# Substitutions in a minibinder designed against a streptococcal YhcH/YjgK/YiaL protein

The target is a YhcH/YjgK/YiaL family protein from Streptococcus, possibly a single domain of it. The site is a largely hydrophobic set of strands bordered by loops.

Target sequence: KQFILFLINQVENNQFEHHKNYADLHLLIEGHEYSSYGSRIKDEAVAFDEATDIGFVHCHEHYPLLLGYHNFAIFFPGEPHQPNGYASMEEKVRKYLFKILID

Starting 89-residue binder: MSKKSPKLLVSSLSDEKREKVIELVEELEEKPENAAEILAEILKVLLGVDFEKKKDDGKEKEYVGQFGNLTLIIRQKDGSSDVTIEVIQ

In silico complex, binder last:
């Protein structure tokens, strides 16, 4: 019920963030999170903001990644992704994000 | 070779590495003034990078290591909780 509604909202958004200058290292020390990797950029959803190094695009395809305590992921500049998807509504999540400047 | 952009990396963590990373992240929260040294240890666990301290002059600390063809540089001004990680090449 609530879990299904949450997933539907994320799918309907279909906006994937991307960066030009920073890679993101996503590390969960508690809980799980779905983070979708987007491919085949369709068009711009939100104009890129140079001050925050964030823009949003629509993607034709995406692939879910289940992040948890037994893995981590790095998304490099130009790679669309949609993090922070709930794996469970009641699960506590502790997550660290490390921004790595790619020169 | 160095002109090819890096792509998505997803890597597994053994229970041993996860426990070590949790200890390091808790230390980072407790002692943010030591963030550069602690991040060097975190990235060693996660990526296998052996960092060498290249600068410690009482004003700034700098750690440098290699991840494949990439050079990683961690910098932190003394007395600051702000730390940067940069990749060149």
């Amino acid at each position: 019920k609530q879990f299904i509604l949450f997933l539907i909202n994320q799918v309907e958004n279909n906006q994937f963030e991307h960066h030009k200058n920073y890679a993101d290292l996503h590390l969960l020390i508690e809980g799980h999170e779905y983070s979708s990797y987007g491919s085949r950029i369709k068009d711009e959803a939100v104009a890129f903001d140079e001050a925050t190094d964030i823009g949003f695009v629509h993607c034709h395809e995406h692939y879910p990644l289940l992040l948890g305590y037994h893995n981590f992921a790095i998304f490099f500049p130009g790679e669309p992704h949609q993090p922070n998807g709930y794996a469970s509504m009641e699960e506590k999540v502790r997550k660290y994000l490390f921004k790595i400047l790619i020169d | 070779m160095s002109k090819k952009s890096p792509k998505l990396l997803v890597s597994s963590l053994s229970d041993e590495k996860r426990e070590k990373v949790i200890e390091l992240v808790e230390e980072l929260e407790e002692k943010p003034e030591n963030a550069a040294e602690i991040l060097a240890e975190i990235l060693k666990v996660l990526l296998g990078v052996d960092f060498e301290k290249k600068k410690d002059d009482g004003k700034e600390k700098e750690y440098v290591g290699q991840f494949g063809n990439l050079t990683l540089i961690i910098r932190q001004k003394d007395g600051s909780s702000d730390v940067t990680i940069e990749v060149i090449q």

The binder's first strand pairs with the target backbone at Phe72 and Ile74, and its fifth strand at Leu101 and Asp103. Two binder helices cover target side chains including Leu25, Leu27, Ile29, Tyr96 and Phe98. All structures and binding effects described here are computed, not measured. Each round makes substitutions in the template, the best design so far, and is compared with it.

## Round 1: p.Leu8His and p.Leu39Val

Note re p.Leu8His with p.Leu39Val: the pair weakens predicted affinity. In a binder loop, His8 keeps the leucine's packing on target Tyr37 and Phe75 and its backbone hydrogen bond to Glu79, but loses Leu65. In the second helix, Val39 still meets target Phe98. Either a more polar ring or a shorter side chain could loosen hydrophobic packing, and their effects cannot be separated. The template stays.

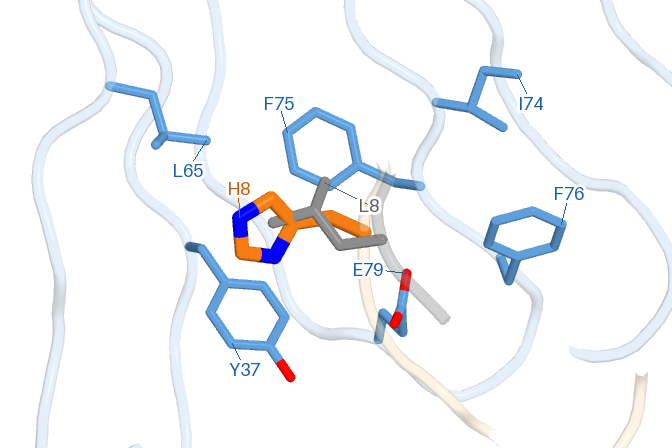
Position 8 in p.Leu8His near target Tyr37, Leu65, Phe75 and Glu79, with the old side chain gray, the new one orange and target residues blue. In every panel, a dashed line is a polar contact in that particular model; some don't hold up in repeat predictions, and the text doesn't count them.

## Round 2: p.Leu9Lys and p.Leu47Val

Summary for p.Leu9Lys with p.Leu47Val: a large predicted setback. In the template, first-strand Leu9 pairs with and packs against target Ile74, while second-helix Leu47 rests on target Phe72. The variant cannot be placed reliably on the target. Adding a charge at one greasy contact and trimming another could both contribute. Neither substitution is kept.

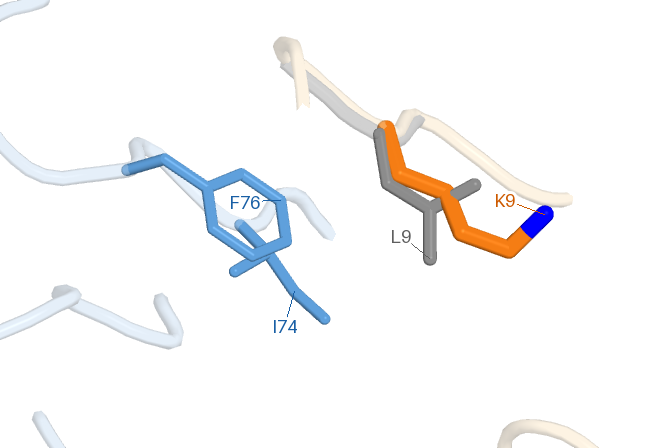
Position 9 in p.Leu9Lys, with target Ile74 and Phe76.

## Round 3: p.Ser11Gln

Taken on its own, p.Ser11Gln appears binding-neutral in the model. Like serine, glutamine in this first-strand position makes a backbone hydrogen bond with target Phe72 and lies against it. Binder Asp15 loses its hydrogen bond to target His70 at no evident cost. The longer polar side chain finds no new partner, and the template is unchanged.

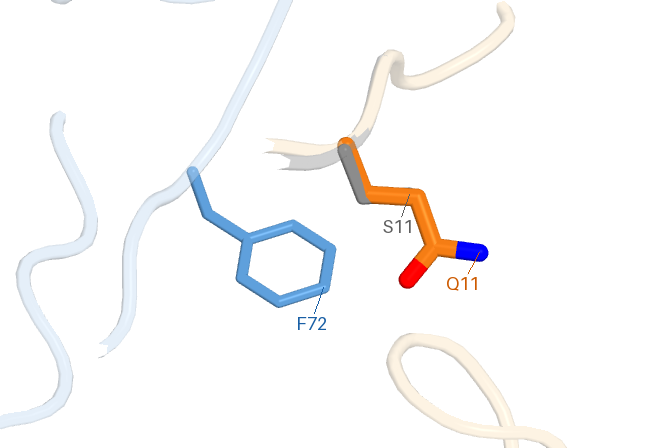
Position 11 in p.Ser11Gln, with target Phe72.

## Round 4: p.Ser11Ile

Note re p.Ser11Ile: predicted affinity stays about the same. Isoleucine preserves both the pairing and the packing with target Phe72, while binder Leu9 gains target Phe76 and binder Val10 gains target Asn71. Since polar and hydrophobic replacements fare alike, position 11 probably contributes mainly through its backbone. Serine remains.

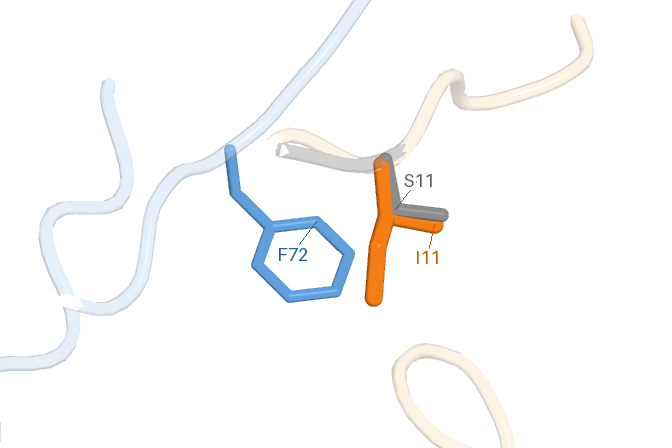
Position 11 in p.Ser11Ile, with target Phe72.

## Round 5: p.Leu13Thr

Summary for p.Leu13Thr: a major setback in predicted binding. Binder Leu13, in the loop after the first strand, shares a backbone hydrogen bond with target His70 and packs against His70, Asn71 and Phe72. With threonine, no dependable complex emerges. A short, partly polar side chain probably cannot fill the same space, and the substitution is dropped.

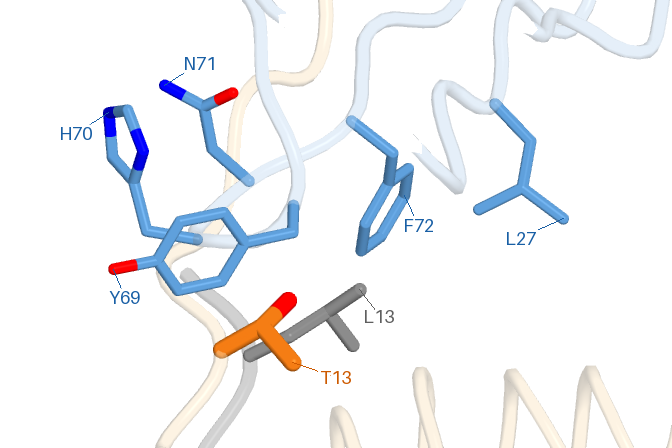
Position 13 in p.Leu13Thr, with target Leu27, Tyr69, His70, Asn71 and Phe72.

## Round 6: p.Val87Ile

Taken on its own, p.Val87Ile is predicted to favor binding. In the binder's fifth strand, valine pairs with target Leu101 and Asp103 and packs on Ile102. Isoleucine keeps these contacts and also touches target Ile100. Binder Glu86 now lies against target Asp103, and the bond from binder Asp15 to target His70 lapses. The extra carbon plausibly fills the hydrophobic surface better while retaining the β-branching that suits a strand. This design becomes the template.

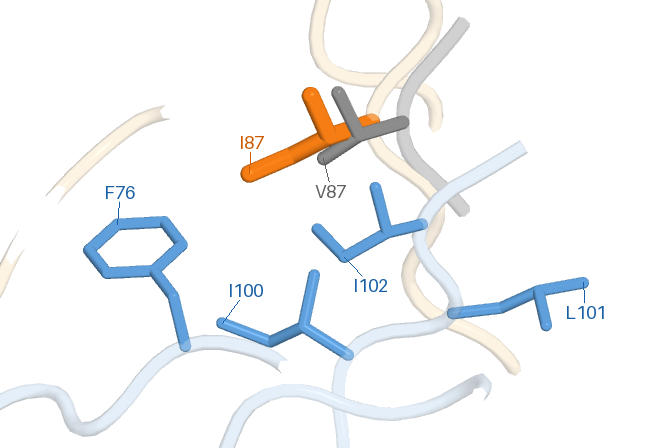
Position 87 in p.Val87Ile, with target Phe76, Ile100, Leu101 and Ile102.

## Round 7: p.Val25Met and p.Ile85Leu

Note re p.Val25Met with p.Ile85Leu: together they lower predicted affinity. In the binder's first helix, Met25 adds target Phe98 to valine's contact with Tyr96. In the fifth strand, Leu85 keeps target Ile100 and Leu101 and adds packing on Ile102 and pairing with Asp103. However, binder Ile22, Glu29 and Glu86 lose their packing on target Ile29, Tyr96 and Leu101, respectively. The new shapes may displace their neighbors, though neither can be singled out. The pair is discarded.

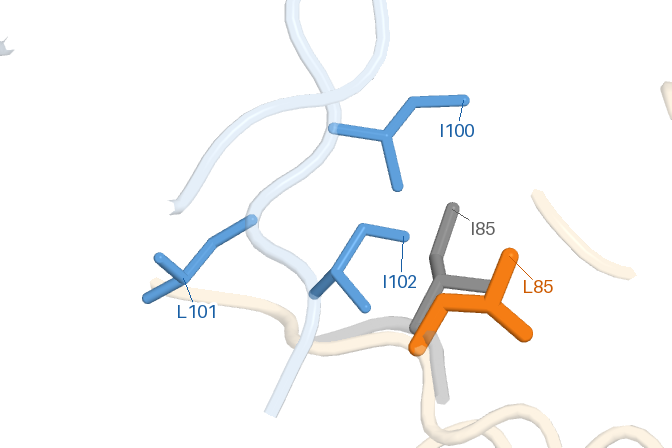
Position 85 in p.Ile85Leu, with the old binder laid onto the new pose beside target Ile100, Leu101 and Ile102.

## Round 8: p.Ile85Val

Summary for p.Ile85Val: a predicted setback. Valine, like isoleucine, packs on target Ile100 and pairs with Leu101, so the contacts do not explain the result. The smaller side chain may fill the space less completely. The template keeps Ile85.

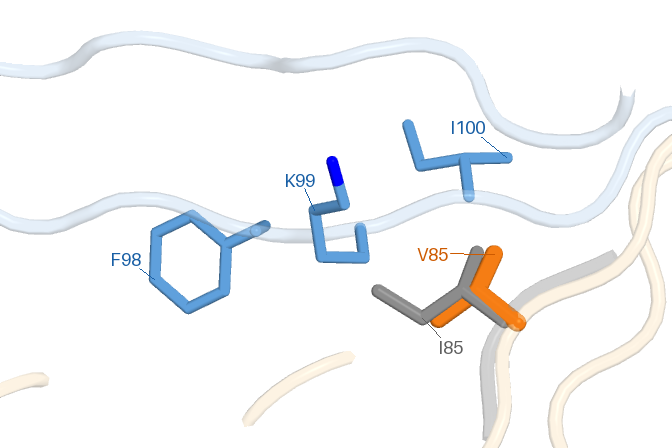
Position 85 in p.Ile85Val, with target Phe98, Lys99 and Ile100.

## Round 9: p.Ser11Gly and p.Glu86Gln

Taken together, p.Ser11Gly and p.Glu86Gln appear to favor binding in the model. Binder Gly11 keeps the backbone bond to target Phe72 but no longer packs on it, and binder Leu9 now reaches that ring. In the fifth strand, Glu86 holds a negative charge close to target Asp103. Gln86 retains the packing on target Leu101 and Asp103 and forms a hydrogen bond to the aspartate. Relief of repulsion is a plausible cause, but the glycine may also contribute. Both enter the template.

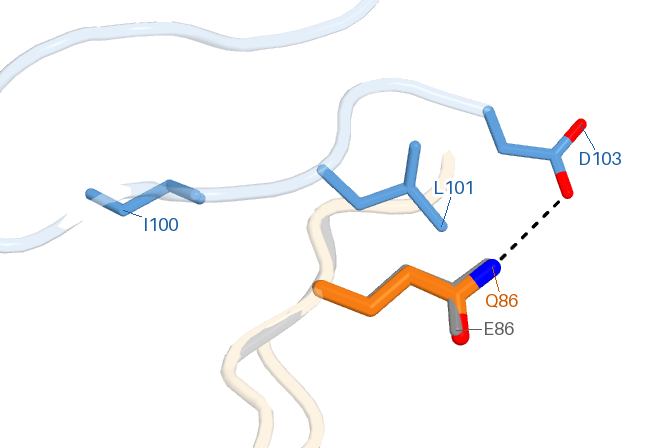
Position 86 in p.Glu86Gln, with target Ile100, Leu101 and Asp103.

## Round 10: p.Leu28Thr

Note re p.Leu28Thr: predicted affinity falls sharply. Leu28, in the binder's first helix, only grazes target Phe98, and threonine makes no persistent target contact. Binder Glu29 stops packing on target Tyr96, while binder Leu46 gains target Leu27. These small changes hardly account for the drop. Leucine may support the binder's own fold, where threonine would be a poorer helix former and core residue. The template stands.

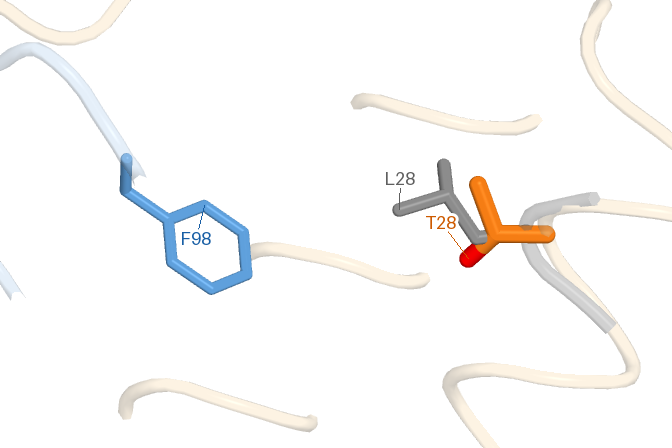
Position 28 in p.Leu28Thr, with target Phe98.

## Round 11: p.Ser12Tyr and p.Asp15Gln

Summary for p.Ser12Tyr with p.Asp15Gln: a neutral change in the prediction. In the binder's first strand, Ser12 brushes target His70, Asn71 and Phe72, whereas tyrosine packs on His70. Binder Leu13 gains a backbone hydrogen bond to that histidine. First-helix position 15 stays at the margin of His70 with either side chain. Extra contact at this loop seems to add little, and neither substitution is retained.

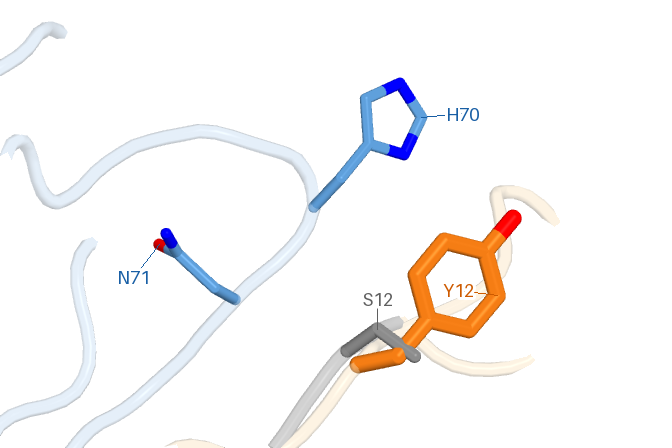
Position 12 in p.Ser12Tyr, with target His70 and Asn71.

## Round 12: p.Leu46Phe

Taken on its own, p.Leu46Phe is predicted to disfavor binding strongly. Leu46, in the binder's second helix, packs against target Leu25 and Phe72. Phenylalanine leaves the model without a credible binding arrangement. Although also hydrophobic, the rigid ring is probably too bulky for this space. Leucine stays.

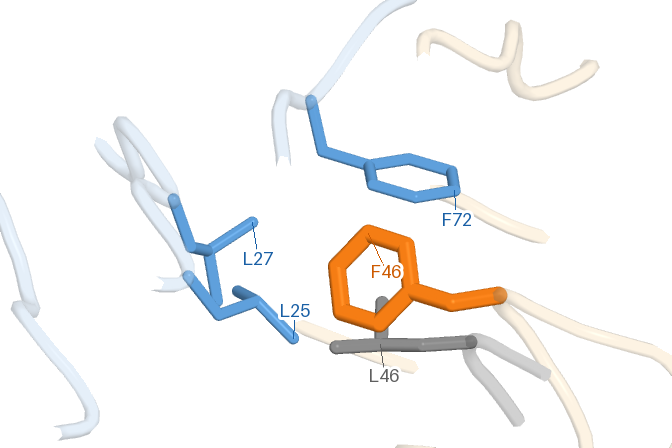
Position 46 in p.Leu46Phe, with target Leu25, Leu27 and Phe72.

## Round 13: p.Leu9Val

Note re p.Leu9Val: computed affinity is essentially unchanged. Valine keeps the pairing and packing with target Ile74 and trades leucine's contact with target Phe72 for one with Phe76. A smaller hydrophobic residue that suits a strand seems adequate here. With no gain, the template retains Leu9.

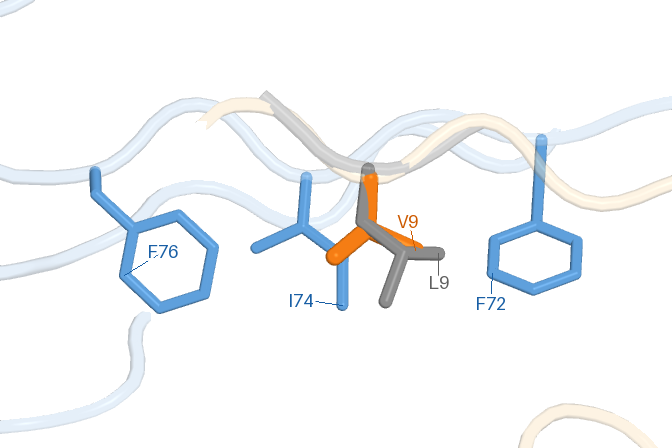
Position 9 in p.Leu9Val, with target Phe72, Ile74 and Phe76.

## Round 14: p.Leu9Lys

Summary for p.Leu9Lys alone: a predicted setback. Lysine still pairs with and lies against target Ile74, but loses Phe72. Valine loses that contact without penalty, so the likelier problem is a charge on a hydrophobic surface. The drop is milder than in round 2, which hints that p.Leu47Val adds to the damage there, although the templates differ. Lysine is not adopted.

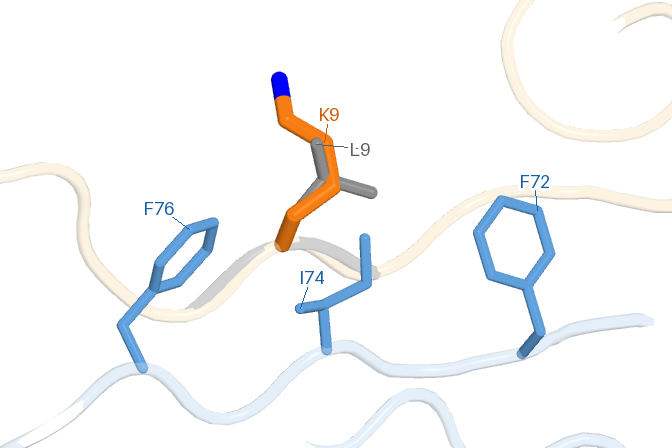
Position 9 in p.Leu9Lys, with target Phe72, Ile74 and Phe76.

## Round 15: p.Leu46Val

Taken on its own, p.Leu46Val appears to disfavor binding heavily in the model. Valine keeps target Phe72 but touches Leu27 in place of Leu25. It is shorter than leucine and less suited to a helix. With phenylalanine also faring badly, the position seems to need leucine's size and shape, beyond hydrophobicity alone. The template is unchanged.

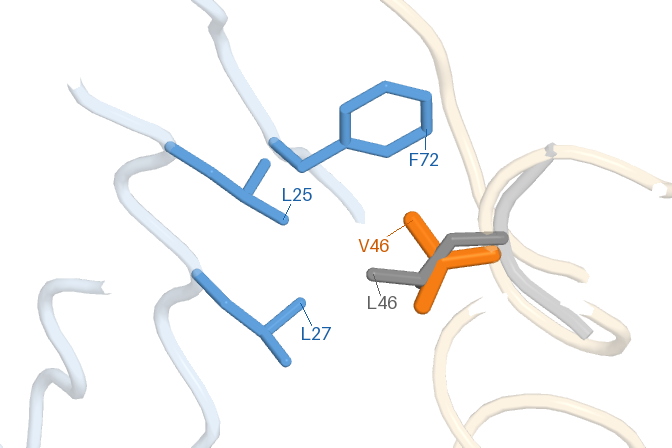
Position 46 in p.Leu46Val, with target Leu25, Leu27 and Phe72.

## Round 16: p.Thr84Ile and p.Ile87Val

Note re p.Thr84Ile with p.Ile87Val: the combination weakens predicted affinity. Position 84, in the binder's fifth strand, has no lasting target contact with either residue. Val87 keeps isoleucine's packing on target Ile100 and Ile102 and its backbone pairing, and binder Glu29 gains a salt bridge to target Arg94. The contacts do not explain the decline. Undoing round 6 may reduce how fully position 87 packs, but an effect of Ile84 cannot be excluded. Both are set aside.

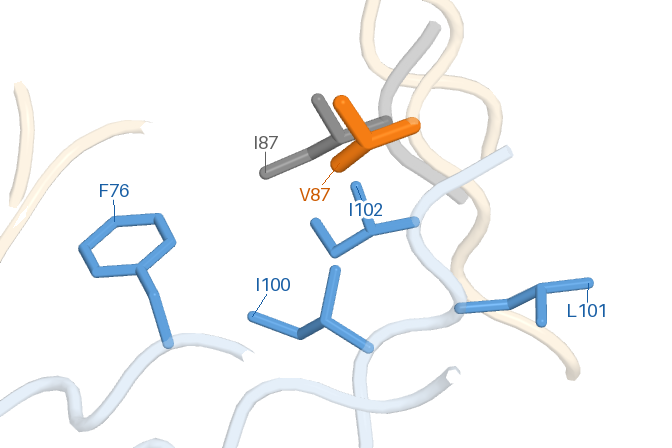
Position 87 in p.Ile87Val, with target Phe76, Ile100, Leu101 and Ile102.

## Round 17: p.Ile22Arg

Summary for p.Ile22Arg: a neutral change in predicted binding. Ile22, in the binder's first helix, packs on target Ile29, which arginine only skims. Binder Leu13 picks up target Asn71. Position 22 may be peripheral enough for a charged group to reach solvent. The template keeps isoleucine.

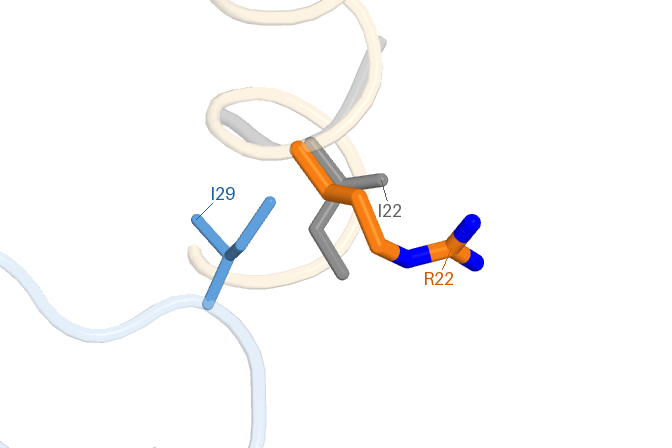
Position 22 in p.Ile22Arg, with target Ile29.

## Round 18: p.Pro6Leu

Taken on its own, p.Pro6Leu is predicted to favor binding. In the loop before the binder's first strand, proline packs on target Phe76. Leucine keeps that contact and also reaches target Ile102. Its longer side chain plausibly bridges the two hydrophobic residues, linking the regions engaged by the binder's first and fifth strands. It is carried forward.

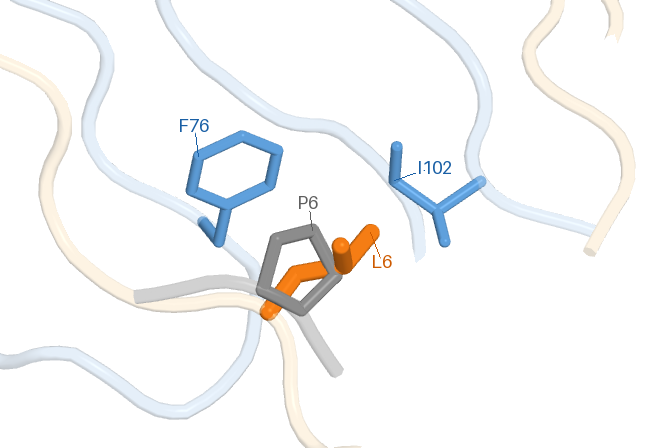
Position 6 in p.Pro6Leu, with target Phe76 and Ile102.

## The resulting design

The best design combines p.Pro6Leu, p.Ser11Gly, p.Glu86Gln and p.Val87Ile. It is predicted to bind far better than the starting design, with a confidently modelled interface.

Final binder sequence: MSKKSLKLLVGSLSDEKREKVIELVEELEEKPENAAEILAEILKVLLGVDFEKKKDDGKEKEYVGQFGNLTLIIRQKDGSSDVTIQIIQ

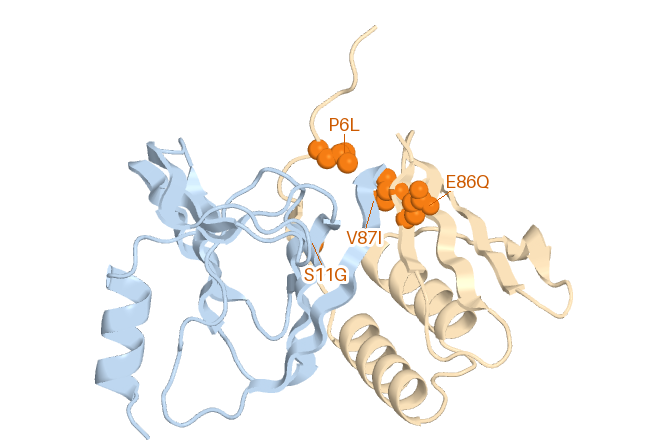
The whole final complex, with the target pale blue, the binder pale orange and side chains that differ from the start as orange spheres.

## What this target wants from a binder

The predictions favor backbone pairing along two target segments, His70 to Ile74 and Leu101 to Asp103, backed by well-fitted aliphatic side chains. Along the first, they favor leucine at binder position 13 and leucine or valine at 9, while position 11 accepts varied side chains. Along the second, they favor isoleucine at binder positions 85 and 87, against target Ile100 and Ile102, and leucine at 6 to span target Phe76 and Ile102. Glutamine at binder position 86 suits target Asp103, although its predicted benefit is seen only together with binder Gly11.

In the binder's helices, the predictions favor leucine at 46, against target Leu25 and Phe72, and at 28, despite its slight target contact. Binder Leu8, Val25, Leu39 and Leu47 are reasonable to keep, though each is tested only in a pair. Changes at binder positions 12, 15 and 22 make little predicted difference.

The predictions argue against lysine at binder position 9, threonine at 13 or 28, valine at 85, and either phenylalanine or valine at 46. A negative charge beside target Asp103 is probably also best avoided. Added contacts alone do not reliably improve predicted binding, and the fit of each side chain appears to matter more.